Biochemist: The target is competence protein ComEA from Alphaproteobacteria: MARATIDLNAATAEELDEIPALRGHGFEIVRTREERGRFTSLRQLDEVPGLAGKTGDLTASLTVDDRSQEPG

The starting design is an 89-residue minibinder: PSVEERKRAVRRAAGAALEYARELVRESEGFPERLRRYYRDALAYIEGYHRKILALLSSPDPDWERVENDLEALLNAAESMGEKVRRAQ

Modelled complex:
């Protein structure tokens, strides 16, 4: 049973901060998401200030749903 | 160290980082409005962690693992904020 990983595009800054590699960086992640729209891949975390080269393999902790809810 | 000494140390560190973040917001007042809003929002985020830490410390038997994680988050956030201000000037 896996309860699922944290959704990068829906999580709060505090939820992202529960992941040790991201601790204290959740605000920047959420701000980046708000400014440029949803993340489409985990590699885009390298573009978040303070995270370049620090994230490692987060696929066990994060998921990316790159489909926004488009009407129709 | 005693529980009380640990609580004082955590309060001092969290308070210093919060005050530093408040100084950074003041330094950003010359920035364009979008950047000023960014720094105010970052401060609100840090203030949230500060409140959570103080609430945890109000327990006679604090969850020290949670306290340390939240303090680490607050300190890292304040450091990132400071780096952005220095790079902007």
């Amino acid at each position: 049973m896996a309860r699922a990983t944290i959704d990068l595009n829906a999580a709060t800054a505090e939820e992202l901060d529960e992941i040790p590699a991201l601790r204290g960086h959740g605000f920047e992640i959420v701000r980046t998401r708000e400014e440029r729209g949803r993340f489409t891949s985990l590699r885009q975390l390298d573009e978040v200030p303070g995270l370049a080269g620090k994230t490692g393999d987060l696929t066990a902790s994060l998921t990316v749903d790159d489909r926004s809810q488009e009407p129709g | 160290p005693s529980v009380e000494e640990r609580k004082r140390a955590v309060r001092r560190a969290a308070g210093a980082a919060l005050e530093y973040a408040r100084e950074l917001v003041r330094e950003s007042e010359g920035f364009p409005e979008r950047l000023r809003r960014y720094y105010r929002d970052a401060l609100a985020y840090i203030e949230g962690y500060h409140r959570k830490i103080l609430a945890l410390l109000s327990s006679p038997d604090p969850d020290w693992e949670r306290v340390e994680n939240d303090l680490e988050a607050l300190l890292n956030a304040a450091e990132s904020m400071g780096e952005k201000v220095r790079r902007a000037q």

Structural biologist: Every complex here is modeled, so the structures and binding outcomes are predictions rather than measurements.

Biochemist: What does Ser58Ala + Lys84Glu do to the binder?

Structural biologist: It ranks higher and becomes the running best. Position 58, in helix 2, has no lasting target contact either way. In helix 3, Lys84 only grazes the target's Glu28, whereas Glu84 rests against its Pro49. That puts two negative charges close together, Glu84 and Glu28, so charge doesn't explain the gain.

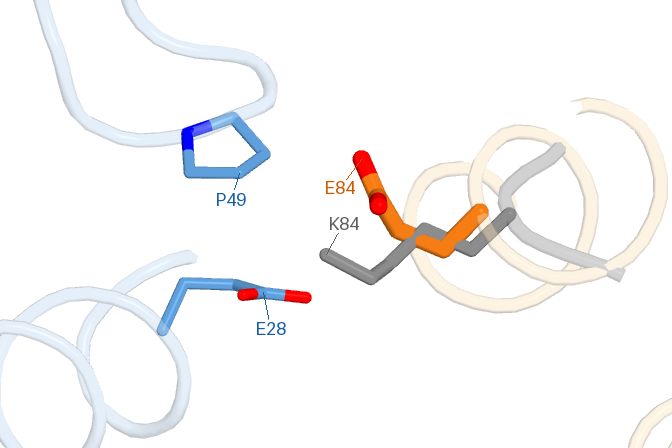
Lys84Glu beside Glu28 and Pro49, with the old side chain gray, the new one orange and target residues blue. These views use one predicted model apiece and draw its polar contacts as dashes; the text follows the consensus of the predictions, so the two can differ.

Biochemist: And Arg66Lys + Asn76Gln on that background?

Structural biologist: Predicted binding is reduced. Both positions lie in helix 3. Lys66 stays positive but loses arginine's salt bridge to the target's Glu18. The longer Gln76 touches the target's Gly24 and His25 but gives up asparagine's hydrogen bond to the Arg23 backbone. Even conservative swaps can break polar contacts.

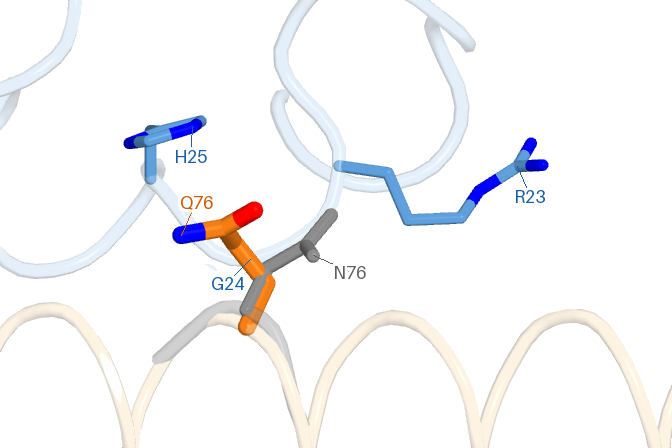
Asn76Gln with the target's Arg23, Gly24 and His25.

Biochemist: How does Tyr38Phe + Ala73Glu fare?

Structural biologist: It ranks far lower, with no reliable placement on the target. In the running best, Tyr38 of helix 2 lies against the target's Phe27 and Arg31, while Ala73 of helix 3 skims its Arg23 and Gly24. The missing hydroxyl could matter, or glutamate may not fit.

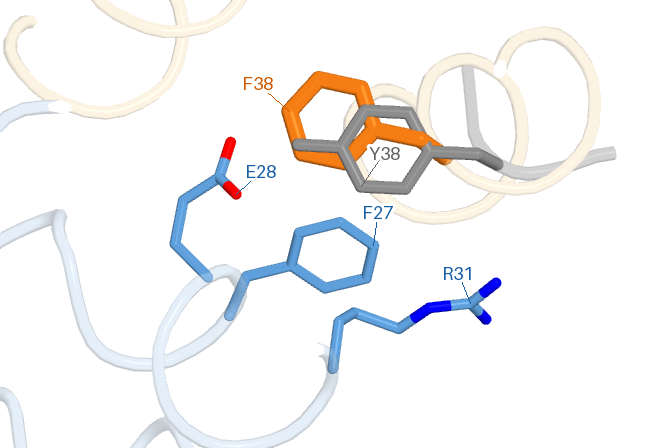
Tyr38Phe laid onto the earlier design's pose, near the target's Phe27, Glu28 and Arg31.

Biochemist: What about Arg37Phe + Glu72Phe?

Structural biologist: Predicted binding is sharply reduced. Phe37, in helix 2, removes a positive charge near the target's Arg31 but makes no stable contact. In helix 3, Glu72's salt bridge to the target's Arg23 gives way to a ring against Gly24. The binder's Asn69 and Asn76 also lose their hydrogen bonds to Arg23, with Asn76 switching to the Gly24 backbone. Losing that hold on Arg23 is a plausible cause.

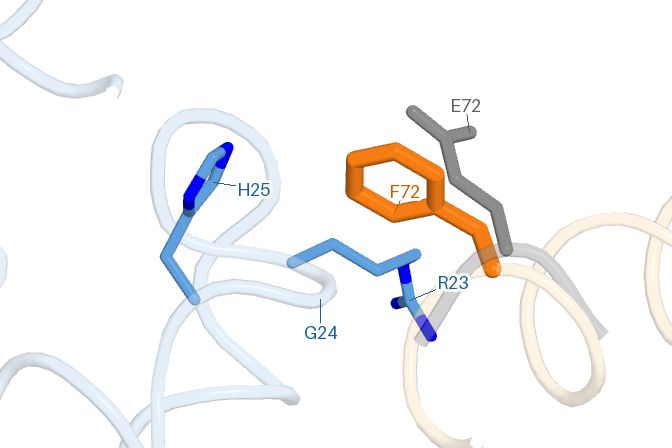
Glu72Phe near the target's Arg23, Gly24 and His25, with the old binder laid onto the new pose.

Biochemist: How does Glu72Asp + Glu84Asn compare?

Structural biologist: This mutant ranks lower. Both side chains get shorter. Asp72 still touches the target's Arg23 but forms no salt bridge, while Asn84 loses the target's Pro49 and only brushes Glu28. Reach may matter at either position.

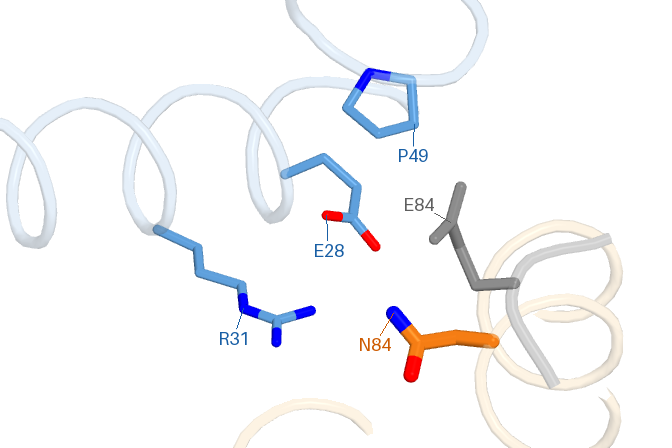
Glu84Asn with the target's Glu28, Arg31 and Pro49.

Biochemist: And Tyr38Trp + Asn69Tyr?

Structural biologist: Predicted binding is reduced. Trp38 covers the target's Phe27 and Arg31, as tyrosine does. In helix 3, Tyr69 trades asparagine's hydrogen bond to the target's Arg23 for bonds to the backbone of Asp17 and Glu18. Farther along, the binder's Glu84 comes away from Pro49. The larger rings may unsettle the fit.

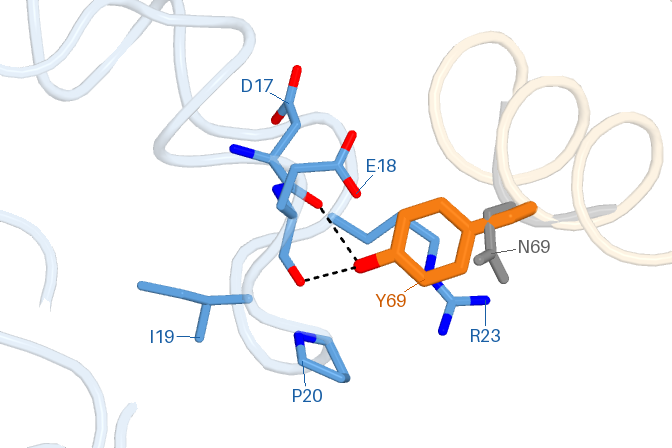
Asn69Tyr among the target's Asp17, Glu18 and Arg23.

Biochemist: What happens with Tyr45Met + Asn69Leu?

Structural biologist: It ranks far lower, and its position on the target is uncertain. Tyr45, in helix 2, ordinarily sits against the target's Ala13 and Phe27 and hydrogen-bonds to Asp17. Methionine has neither ring nor hydroxyl, which may be costly, but leucine also removes the amide that Asn69 offers the target's Arg23.

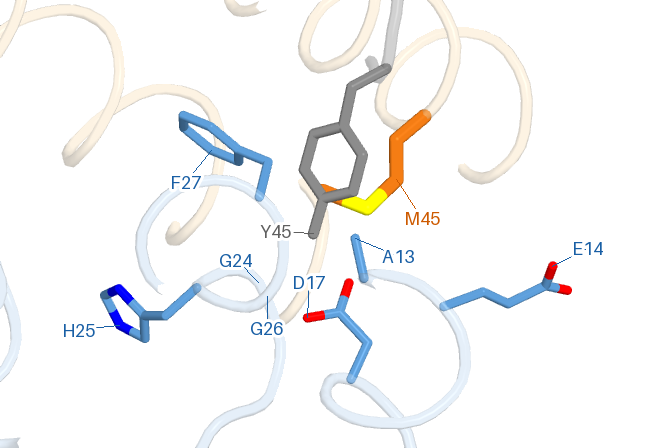
Tyr45Met with target residues including Ala13, Asp17 and Phe27.

Biochemist: What comes of Ala77Met + Glu84Ile?

Structural biologist: It ranks below the running best. Ala77, in helix 3, nestles against the target's Gly24, whereas methionine extends to Phe27. Ile84 loses the target's Pro49 and hardly reaches Glu28. The binder's Tyr45 gains backbone hydrogen bonds to Ala13 and Glu14, apparently too little to compensate.

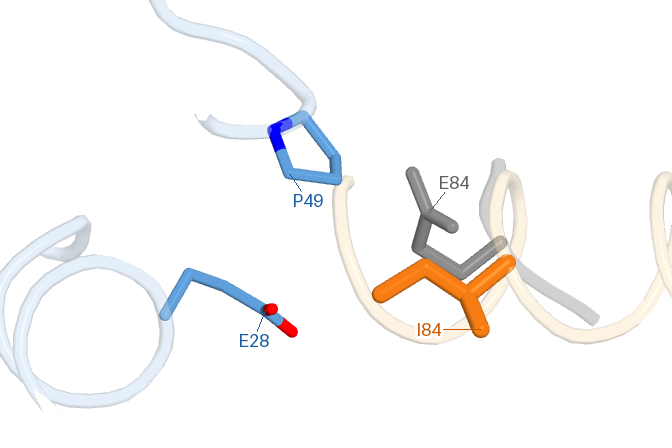
Ile84 from Glu84Ile beside the target's Glu28 and Pro49.

Biochemist: And Ala73Tyr + Ala77Thr?

Structural biologist: Predicted binding is greatly reduced, and no dependable complex emerges. Both alanines face the target's loop around Gly24. Glycine lets a helix approach closely, so bigger side chains may crowd it, which would fit Ala73Glu and Ala77Met too.

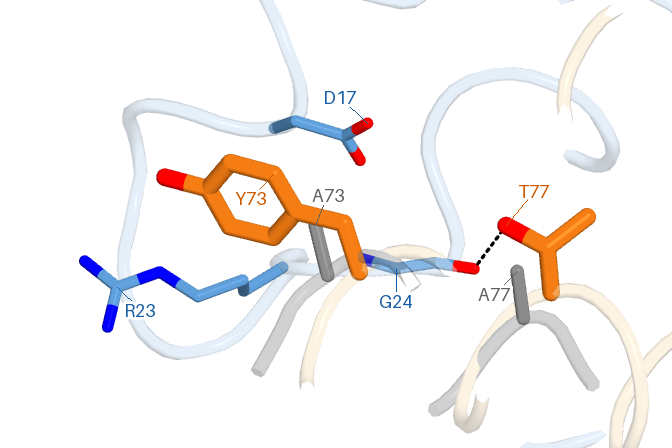
Ala73Tyr + Ala77Thr near the target's Asp17, Arg23 and Gly24.

Biochemist: Where does Asp41Gln + Arg66Ile land?

Structural biologist: It ranks lower. In helix 2, Gln41 keeps aspartate's contact with the target's Phe27 but loses the salt bridge to Arg31. Ile66 drops the bridge to the target's Glu18. Neutral residues cannot replace those charge pairs, though either loss could dominate.

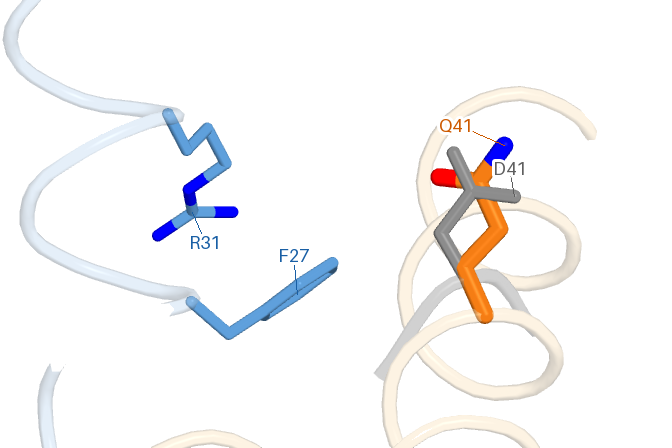
Asp41Gln with the target's Phe27 and Arg31.

Biochemist: What does Ala42Leu + Asn69Ile do?

Structural biologist: Predicted binding is improved, making this the running best. In helix 2, Leu42 offers the target's Phe27 more nonpolar surface than alanine. Ile69 forfeits the hydrogen bond to the target's Arg23 but still leans on that residue. The binder's Tyr45 adds bonds to the Ala13 and Glu14 backbone, while its Asp70 comes near the similarly charged Glu18. Better hydrophobic packing may account for the gain.

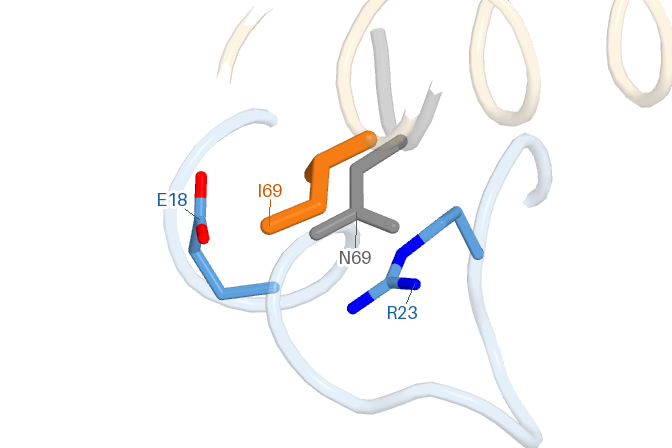
Asn69Ile beside the target's Glu18 and Arg23.

Biochemist: From there, what about Leu42Val + Glu72Leu?

Structural biologist: The mutant ranks lower. The smaller Val42 still meets the target's Phe27, and Leu72 touches Arg23 but cannot pair with its charge. The binder's Tyr45 also loses its backbone bonds to Ala13 and Glu14. Less cover over Phe27 or the missing charge could be responsible.

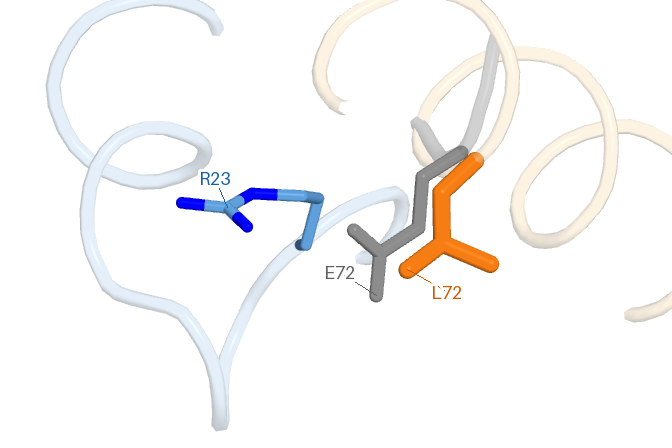
Glu72Leu next to the target's Arg23.

Biochemist: How about Tyr45Ile + Ala77Ser?

Structural biologist: Predicted binding is reduced. Ile45 retains only the target's Phe27, shedding tyrosine's contacts and hydrogen bonds with Ala13, Glu14 and Asp17. Ser77 gains a bond to the target's Gly24 backbone, seemingly a poor exchange. As with methionine, I suspect that tyrosine's combination of ring and hydroxyl is missed.

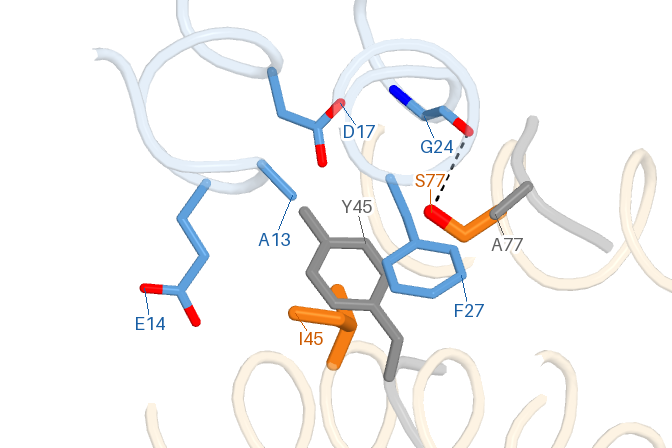
Tyr45Ile + Ala77Ser with the target's Ala13, Glu14, Asp17, Gly24 and Phe27.

Biochemist: And Leu42Phe + Leu54Glu?

Structural biologist: It ranks higher and takes over as the running best. Phe42 reaches the target's Glu28 as well as Phe27. The binder's Tyr45 moves its backbone bonds from Ala13 and Glu14 to Gly24 and Gly26, and its Tyr49 picks up Glu14. Position 54, in helix 2, stays out of the interface. The ring is the likelier contributor, though it isn't tested alone.

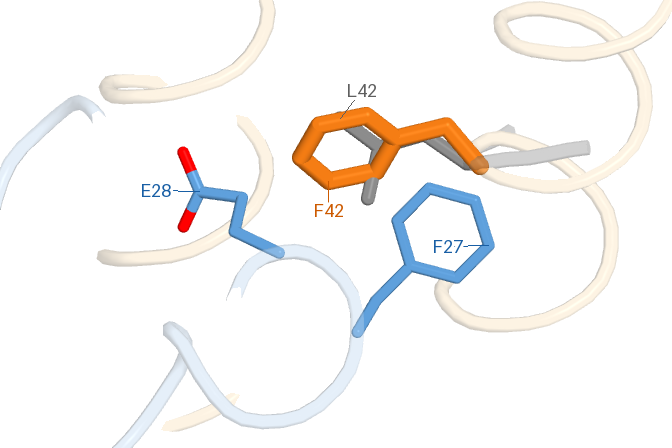
Leu42Phe against the target's Phe27 and Glu28.

Biochemist: What follows from Ile69Ser + Glu72Asp?

Structural biologist: Predicted binding is essentially unchanged, so the running best stands. Ser69 only grazes the target's Arg23, and Asp72 touches it without a salt bridge. The bridge from the binder's Arg34 to the target's Glu35 also goes. The contacts don't explain why these losses are tolerated.

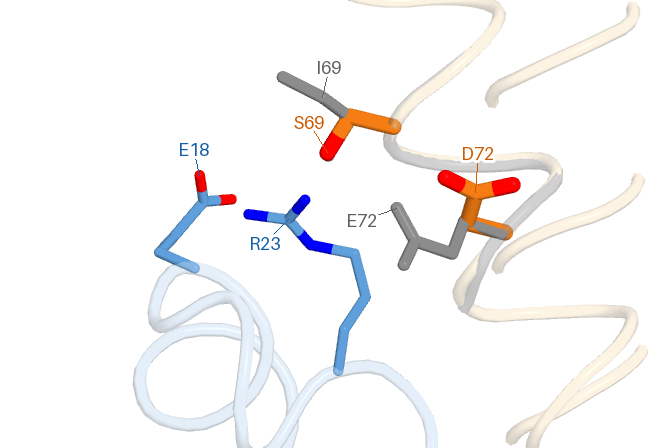
Glu72Asp + Ile69Ser near the target's Glu18 and Arg23.

Biochemist: And Arg66Asn + Arg87Met?

Structural biologist: It ranks about level and isn't carried forward. Asn66 loses the salt bridge to the target's Glu18, and Met87, in helix 3, loses a faint contact with Pro49. The Glu18 bridge looks dispensable here, so the earlier Lys66 and Ile66 mutants may owe their decline to the accompanying mutations.

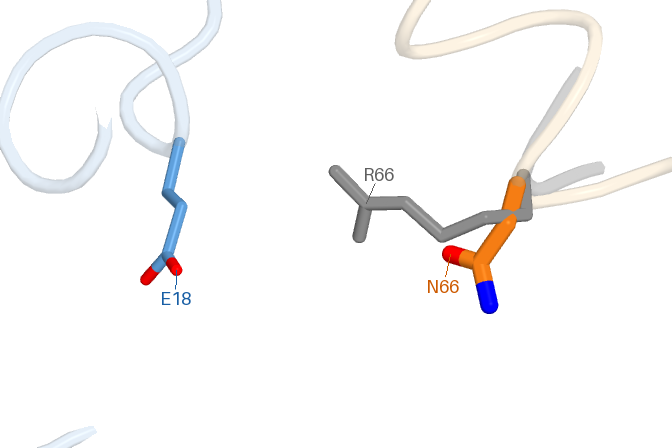
Arg66Asn beside the target's Glu18.

Biochemist: What does Tyr39Phe + Glu84Gln give?

Structural biologist: Predicted binding holds about steady, and the running best stays. Position 39, in helix 2, has no persistent target contact with either ring. Gln84 keeps the target's Pro49 and replaces the like-charge encounter with a hydrogen bond to Glu28. Considering Lys84, Asn84 and Ile84 as well, I infer that fitting against Pro49 matters more than charge.

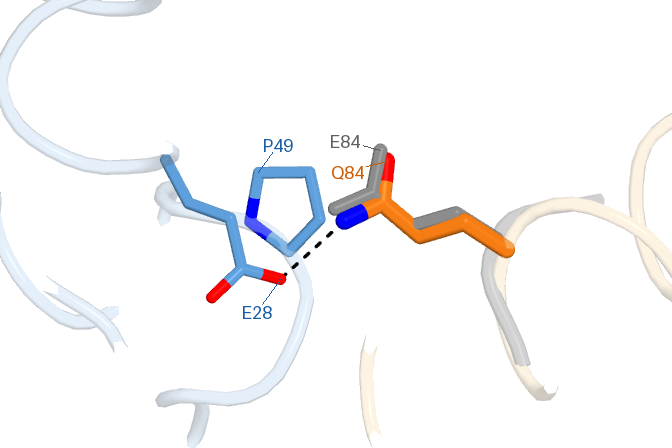
Glu84Gln with the target's Glu28 and Pro49.

Biochemist: Which design is best overall?

Structural biologist: The one carrying Ala42Phe + Leu54Glu + Ser58Ala + Asn69Ile + Lys84Glu. It ranks far higher than the start, with a confidently predicted interface.

Its sequence is: PSVEERKRAVRRAAGAALEYARELVRESEGFPERLRRYYRDFLAYIEGYHRKIEALLASPDPDWERVEIDLEALLNAAESMGEEVRRAQ

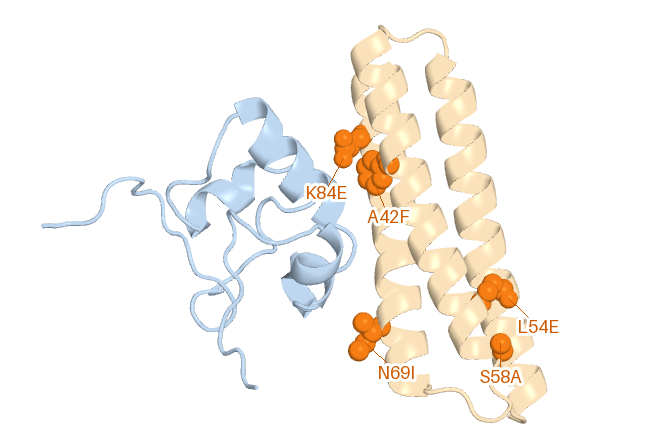
The final complex, with the target pale blue, the binder pale orange and side chains that differ from the start as orange spheres.

Biochemist: So what does this target want from a binder?

Structural biologist: On binder helix 2, the predictions favor a large hydrophobic residue at 42, with phenylalanine ranking best, and Tyr38, both against the target's Phe27. Asp41 pairs with the target's Arg31, while Tyr45 and Tyr49 supply rings and hydrogen bonds to its Asp17.

On helix 3, they favor small alanines at 73 and 77 beside the target's Gly24, Asn76 for the Arg23 backbone, and glutamate or glutamine at 84 against Pro49. Ile69 and Glu72 suit the target's Arg23, although serine and aspartate together are tolerated, and Arg66 appears replaceable.

The predictions argue against replacing Tyr38 or Tyr45, neutralizing Asp41, enlarging 73 or 77, or making 72 hydrophobic. Every mutation comes paired with another, so each single-position preference remains an inference.